# Reading the interface between a minibinder and archaeal Gar1

The starting design was a 94-residue helical minibinder set against the strands and loops of archaeal Gar1, a protein of the H/ACA RNA-protein complex. Every structure and outcome here was predicted, and none was measured.

Target: MRRLGTVLHISKRGSIILRTEKTPPVGSRSIVLDKKAKEVGVIIDVFGPVKEPYVAVRPKSDIDTSKLIGQMLYLKKN

Starting binder: SNKEFIELFEKIAREVIAEYVDDPELQELIFLLVLKEFVKAAKEEGKVILKNERSIYNYIFTLVVDILENIEKESLEGFSKDDFDSFDFSKHKR

This is the structural model for those sequences.
């Protein structure tokens, strides 16, 4: 797994918002993990400045997203 | 069109701000700060990715939270609504 970015905010709609240096793929195959390699969710959006874009992750229903603020998340390698 | 994009951006910005702030004067300050930050990003970073209404919402949400966390350091110096209204966002919208 590779570093994706540190969680900045949780949106009112429940999305995890982070900033990254390299535009990741979007879709159900873009699985996001925590530091223990537990599945957190999937990338549903990439937005903002091209050089350092923001990423929206749709969390799995069993994830307490409030505990993720400030934590590094990772992109699962294929 | 650029005009349709501007109208949508402003509509979503006001909707998001209203979720956090009740005071009309503060709402207007934050609204103008969101527009200022978007114009700044569009000028300096070369391109801003806003693929659809969801991307616009997510970006505006991110700007609003950042502004609120840093409100005492924010300034409208050198910015007016006309800077946003006249800006051509066609290369940044996708």
């Amino acid at each position: 797994m590779r570093r994706l970015g540190t969680v900045l905010h949780i949106s009112k709609r429940g999305s995890i918002i982070l900033r990254t240096e390299k535009t990741p793929p979007v879709g159900s195959r873009s699985i996001v993990l925590d530091k223990k390699a537990k599945e957190v969710g999937v990338i549903i959006d990439v937005f903002g400045p091209v050089k350092e874009p923001y990423v929206a992750v749709r969390p799995k229903s069993d994830i307490d997203t409030s505990k993720l603020i400030g934590q590094m998340l990772y992109l699962k390698k294929n | 069109s650029n005009k349709e994009f501007i109208e949508l951006f402003e509509k979503i910005a006001r909707e998001v701000i209203a979720e956090y702030v009740d005071d009309p004067e503060l709402q207007e300050l934050i609204f103008l700060l969101v527009l200022k930050e978007f114009v700044k990003a569009a000028k300096e970073e070369g391109k801003v990715i806003l693929k659809n209404e969801r991307s616009i919402y997510n970006y505006i949400f991110t700007l609003v939270v950042d502004i609120l966390e840093n409100i005492e350091k924010e300034s409208l110096e050198g910015f007016s609504k006309d800077d946003f209204d006249s800006f051509d966002f066609s290369k940044h919208k996708r």

The binder's third helix lay across the target's sheet, with S55 and N58 hydrogen-bonded to Gar1 D45, and N58 and Y59 against Gar1 F47. In the preceding loop, binder K47 and I49 paired backbones with Gar1 V50 and G48.

## 1. E45→R + I49→V + R54→Y + Y59→H

Binder E45 touched Gar1 P49, I49 and Y59 shared Gar1 F47, and R54 hydrogen-bonded to the backbone of Gar1 I44. With all four mutated, predicted binding was greatly weakened, and the start remained the incumbent. No reliable pose emerged to say why, though thinner packing around Gar1 F47 may have contributed.

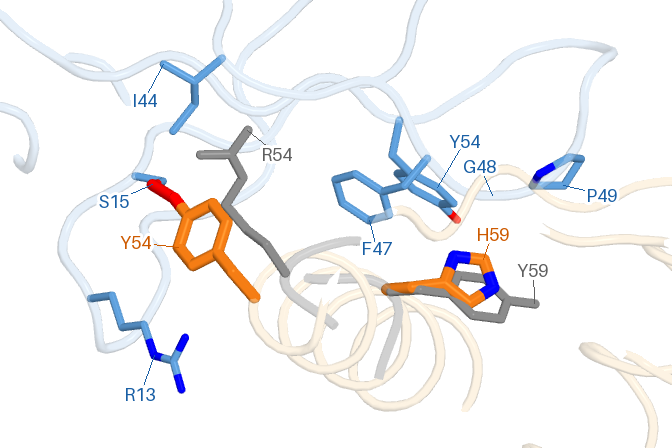
R54→Y and Y59→H near Gar1 I44 and F47, with old side chains gray, new ones orange and target residues blue. In every panel, a dashed line is a polar contact in that particular model; only those that persist from model to model count as bonds in the text.

## 2. F61→E

In helix 3, F61 lay over Gar1 H9, I10, S11 and I17. With glutamate there, the modelled complex was far tighter, and this mutant became the incumbent. E61 hydrogen-bonded to Gar1 S11 and the backbone of Gar1 K12, probably satisfying polar groups that a phenyl ring could only cover.

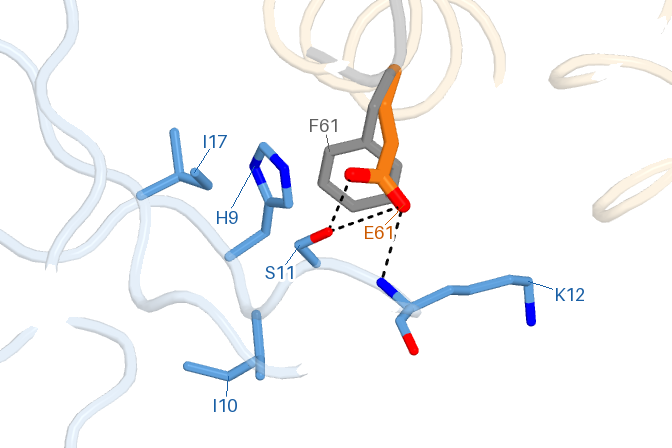
F61→E beside Gar1 H9, S11 and K12.

## 3. R54→Q

R54, early in helix 3, reached the Gar1 I44 backbone but sat near the like charge of Gar1 R58. Introducing glutamine kept predicted affinity about level, and the incumbent stayed. Q54 only grazed Gar1 D45, so relief from repulsion may have offset the lost hydrogen bond.

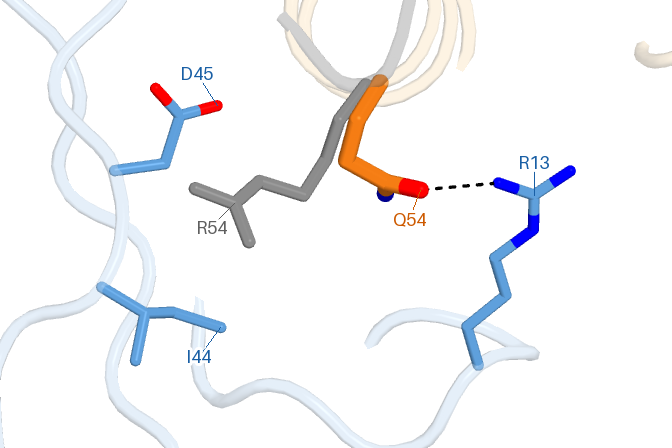
R54→Q near Gar1 R13, I44 and D45.

## 4. E45→G + K47→R

E45, in helix 2, rested on Gar1 P49, while K47 paired with Gar1 V50. These mutations left the predicted interaction essentially alone and were not kept. G45 made little contact, but R47 preserved the backbone bond, which evidently did not require lysine.

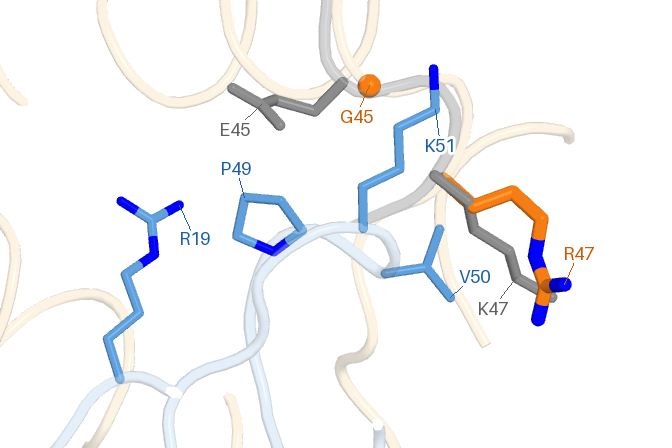
E45→G and K47→R by Gar1 P49, V50 and K51.

## 5. Y57→L + E61→D

In helix 3, Y57 leaned on Gar1 R13, and E61 held Gar1 S11 and K12. Modelling suggested that the mutant lost affinity. L57 still met Gar1 R13, whereas the shorter D61 traded its hydrogen bonds for one to Gar1 H9. That trade may have hurt, although neither mutation was tested alone.

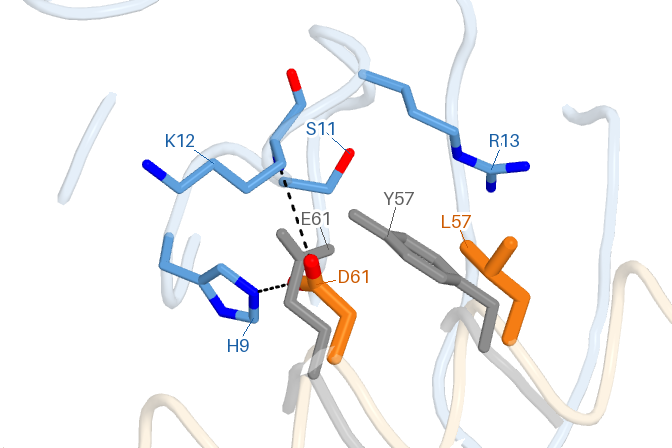
Y57→L and E61→D with Gar1 H9, S11 and R13.

## 6. Y57→I

Here only the tyrosine against Gar1 R13 changed. Predicted binding was essentially unchanged, so the incumbent stood. I57 kept that contact, suggesting the ring was dispensable. Binder E19 and E61 gained salt bridges to Gar1 R13, while E61 lost its hydrogen bond to Gar1 S11.

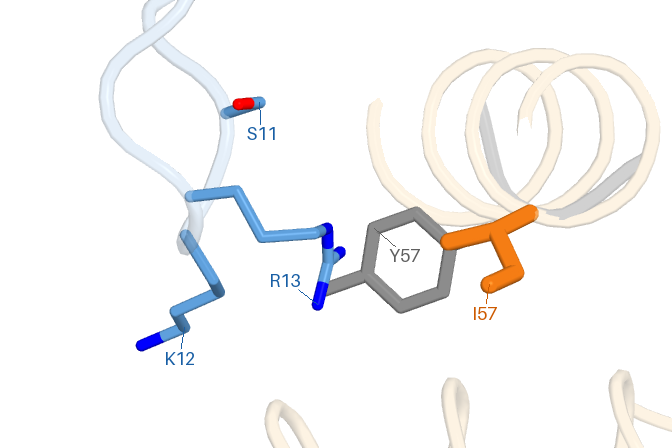
Y57→I near Gar1 S11, K12 and R13.

## 7. E19→I + I49→V + E61→V + V65→R

Binder E19 touched Gar1 K12, I49 lay on Gar1 F47 and V50, E61 bonded to Gar1 S11 and K12, and V65 met Gar1 H9. The mutant complex was computed to be far weaker, with no dependable pose. Losing the E61 carboxylate was a plausible cause, but the other mutations could not be excluded.

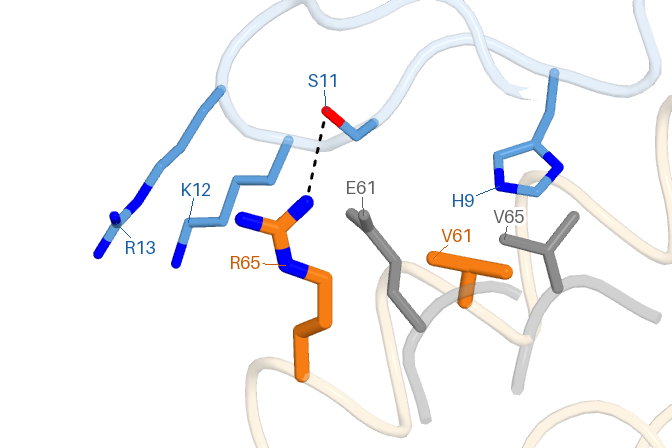
E61→V and V65→R near Gar1 H9, S11 and K12.

## 8. Y20→F + K51→N + N58→D + E61→D

Binder Y20 rested on Gar1 K12, binder K51 grazed Gar1 V46, and N58 and E61 bonded to Gar1 D45 and S11, respectively. Introducing all four mutations roughly maintained predicted affinity, and none was carried forward. N51 hydrogen-bonded to Gar1 D45 and V46, D58 to Gar1 S11 and S15, and D61 to Gar1 H9 and K12. One polar network seemed to substitute for another.

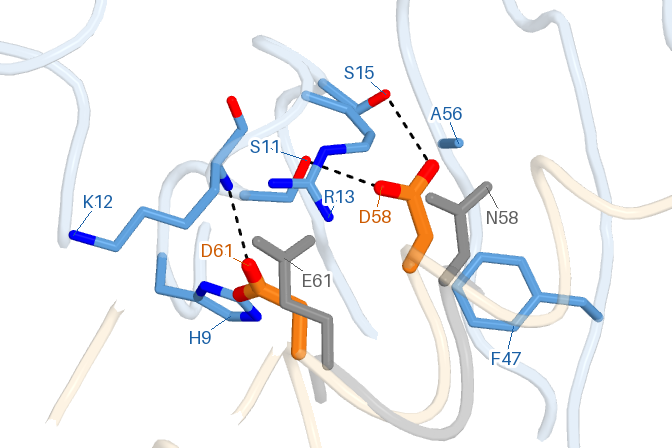
N58→D and E61→D among Gar1 H9, S11, S15 and F47.

## 9. Y20→V + K51→A

Y20 reached from helix 1 to Gar1 K12, and the binder's loop residue K51 skimmed Gar1 V46. Together, the mutations weakened the predicted interaction. Neither smaller residue kept a steady contact, and binder R54 and E61 lost hydrogen bonds, so these peripheral side chains may have helped seat helix 3.

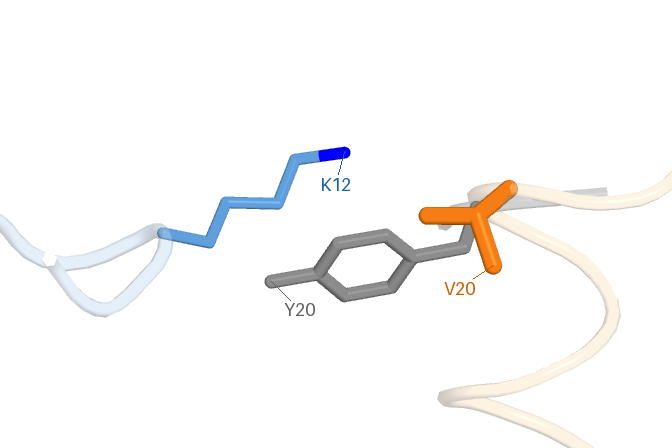
Y20→V beside Gar1 K12.

## 10. R54→L + N58→I

Binder R54 and N58 hydrogen-bonded to Gar1 I44 and D45, respectively. Modelling indicated a large loss of affinity. L54 only brushed Gar1 R13, and I58 settled on Gar1 I17 and F47. Hydrophobic contact apparently could not replace the polar attachments.

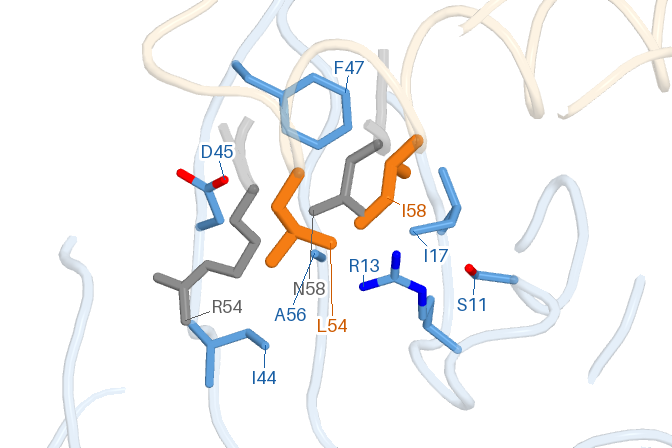
R54→L and N58→I near Gar1 R13, I17, D45 and F47.

## 11. I49→Q + S55→I

Loop residue I49 covered Gar1 F47 and V50, and S55 offered a hydrogen bond to Gar1 D45. With both mutated, predicted binding was much weakened. Q49 kept the loop's contacts, but I55 pressed against Gar1 D45, which also lost its bond to binder N58. The likely trouble was mismatched chemistry: an amide on a greasy patch, hydrocarbon on a carboxylate, or both.

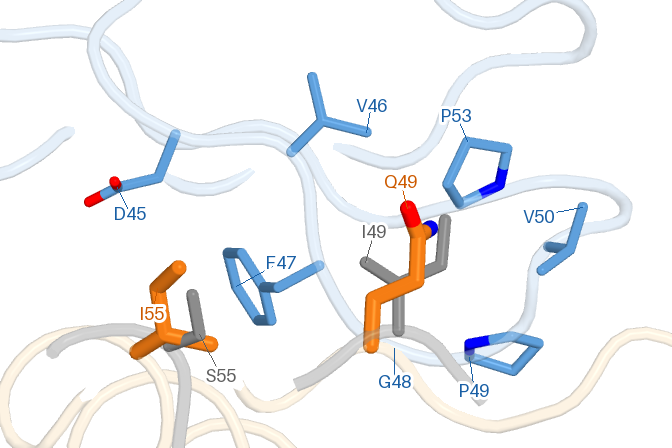
I49→Q and S55→I with Gar1 D45, F47 and V50.

## 12. Y20→H + K47→E + N58→D + T62→A

The original residues contacted, in order, Gar1 K12, V50, D45 with F47, and H9 with Y54. The modelled complex was weaker. H20 lost its contact, A62 let go of Gar1 H9, and D58 sat near the like charge of Gar1 D45. Aspartate had found serine partners in mutant 8, so its effect probably depended on its surroundings.

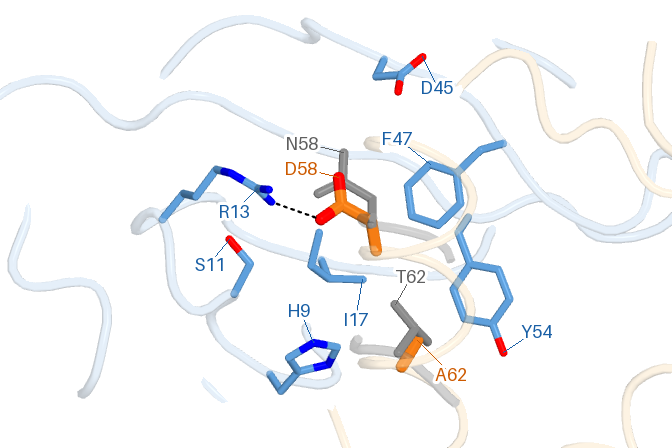
N58→D and T62→A near Gar1 H9, D45 and Y54.

## 13. Y59→V

From helix 3, Y59 spanned Gar1 F47, G48 and Y54. Introducing valine lowered predicted affinity. V59 reached only Gar1 F47, and binder K47 lost its backbone bond to Gar1 V50, suggesting that the large ring both filled this surface and steadied the neighbouring loop.

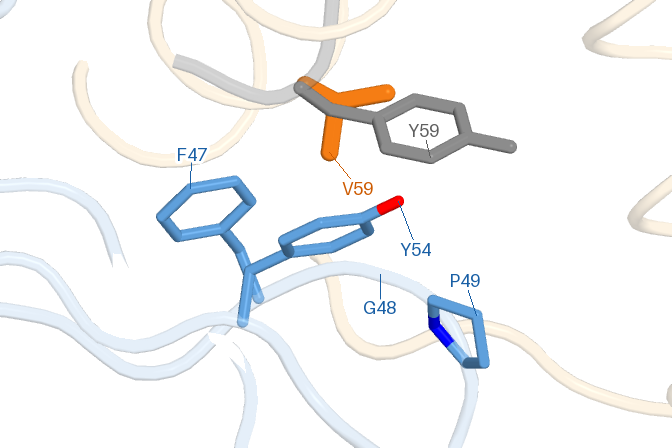
Y59→V with Gar1 F47, G48 and Y54.

## 14. K47→M + R54→D

Binder K47 paired with Gar1 V50, and R54 bonded to Gar1 I44 while lying near Gar1 R58. This pair of mutations strengthened the predicted interaction, giving a new incumbent. M47 kept the backbone bond and added packing against Gar1 V50, while D54 formed a salt bridge with Gar1 R13. Exchanging repulsion for attraction was a likely benefit, though methionine may also have helped.

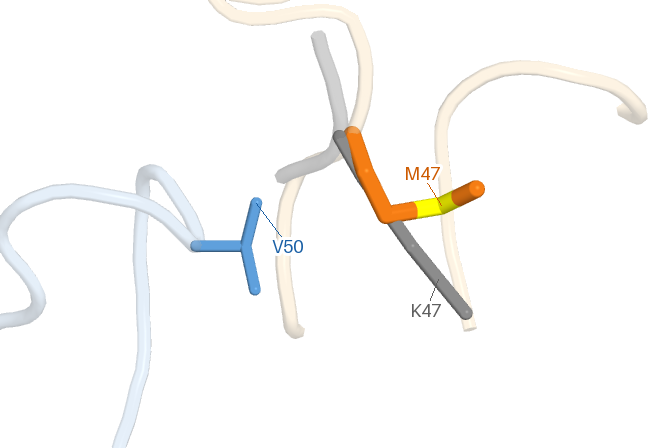
K47→M beside Gar1 V50.

## 15. F38→L + E45→S + M47→K + I71→P

Binder E45 and M47 lay on Gar1 P49 and V50, while F38, in helix 2, and loop residue I71 had no lasting target contact. Modelling suggested a gain in affinity, and this mutant took over. S45 hydrogen-bonded to the backbone of Gar1 V50 and K51, binder E44 gained a backbone hydrogen bond to Gar1 K51, and the restored K47 kept methionine's contacts. The small hydroxyl plausibly fitted this loop better, but L38 and P71 could have acted indirectly.

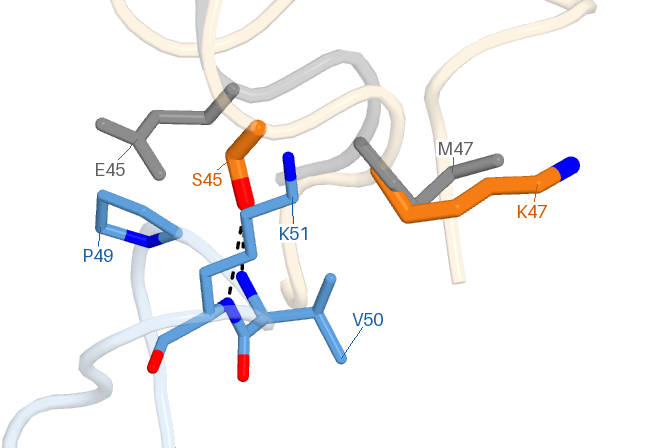
E45→S and M47→K by Gar1 P49, V50 and K51.

## 16. Y20→W + T62→D + V65→T + R94→I

Binder Y20 touched Gar1 K12, T62 and V65 both met Gar1 H9, and the terminal R94 grazed Gar1 V50. With these mutations, predicted binding was sharply weakened. W20 and D62 kept their partners, but T65 lost Gar1 H9 and binder E61 came off Gar1 S11. An acid next to E61 may have disturbed its placement.

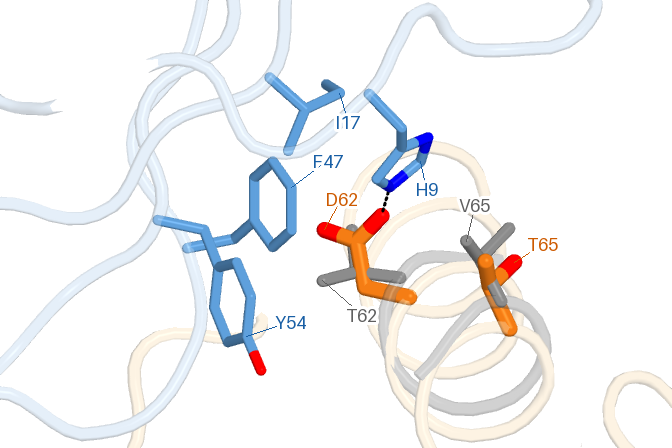
T62→D and V65→T near Gar1 H9 and Y54.

## 17. E44→K + V48→F + E53→A + D54→T

Binder E44 bonded to Gar1 K51, V48 rested on Gar1 G48, D54 paired with Gar1 R13, and E53 had no steady target partner. The computed complex was weaker. K44 lost its contact, bulky F48 only skimmed the target's loop, and T54 made no salt bridge. Any of these losses might have contributed.

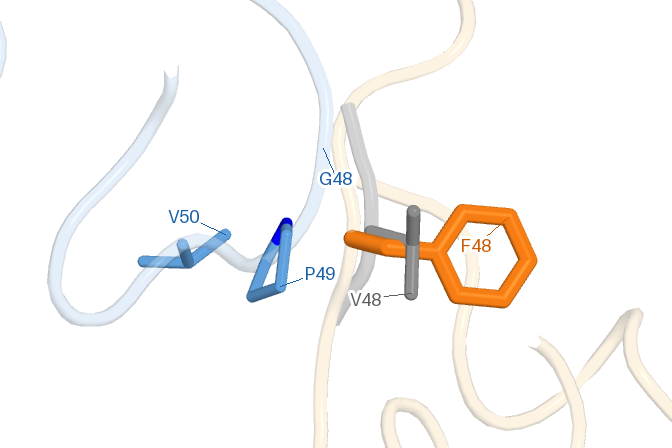
V48→F near Gar1 G48, P49 and V50.

## The resulting design and what Gar1 wants

Mutant 15 was the best overall, predicted to bind far better than the start. It carried F38→L + E45→S + R54→D + F61→E + I71→P.

Final binder: SNKEFIELFEKIAREVIAEYVDDPELQELIFLLVLKELVKAAKESGKVILKNEDSIYNYIETLVVDILENPEKESLEGFSKDDFDSFDFSKHKR

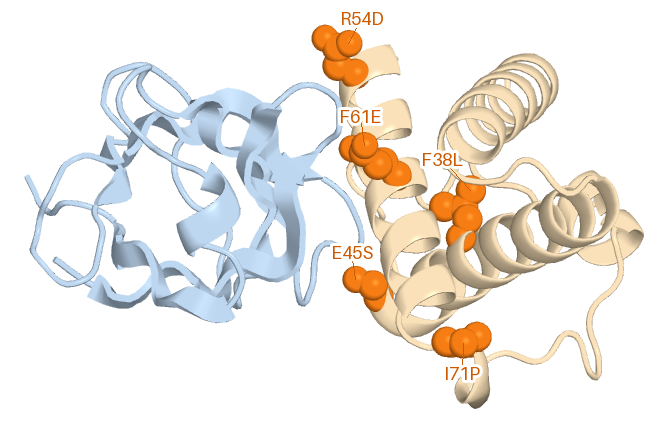
The final complex, with Gar1 pale blue, the binder pale orange and side chains differing from the start as orange spheres.

The predictions favored a hydrophobic centre with well-matched polar edges. Around Gar1 F47, that meant a large aromatic at binder position 59 and probably isoleucine at 49, with S55 and N58 hydrogen-bonding to Gar1 D45. They also favored backbone pairing from binder 47 and 49 to Gar1 V50 and G48.

The clearest preference was for glutamate at binder 61, facing Gar1 S11 and K12. Aspartate at 54, opposite Gar1 R13, and serine at 45, against the backbone of Gar1 V50 and K51, were favored only in combination with other mutations. Binder positions 47 and 57 tolerated some variety.

The predictions argued against shrinking binder Y59. Less certainly, since these changes came in groups, they disfavored hydrophobic residues in place of the partners of Gar1 D45, a small residue at binder 20, and disturbing binder T62 and V65 beside Gar1 H9.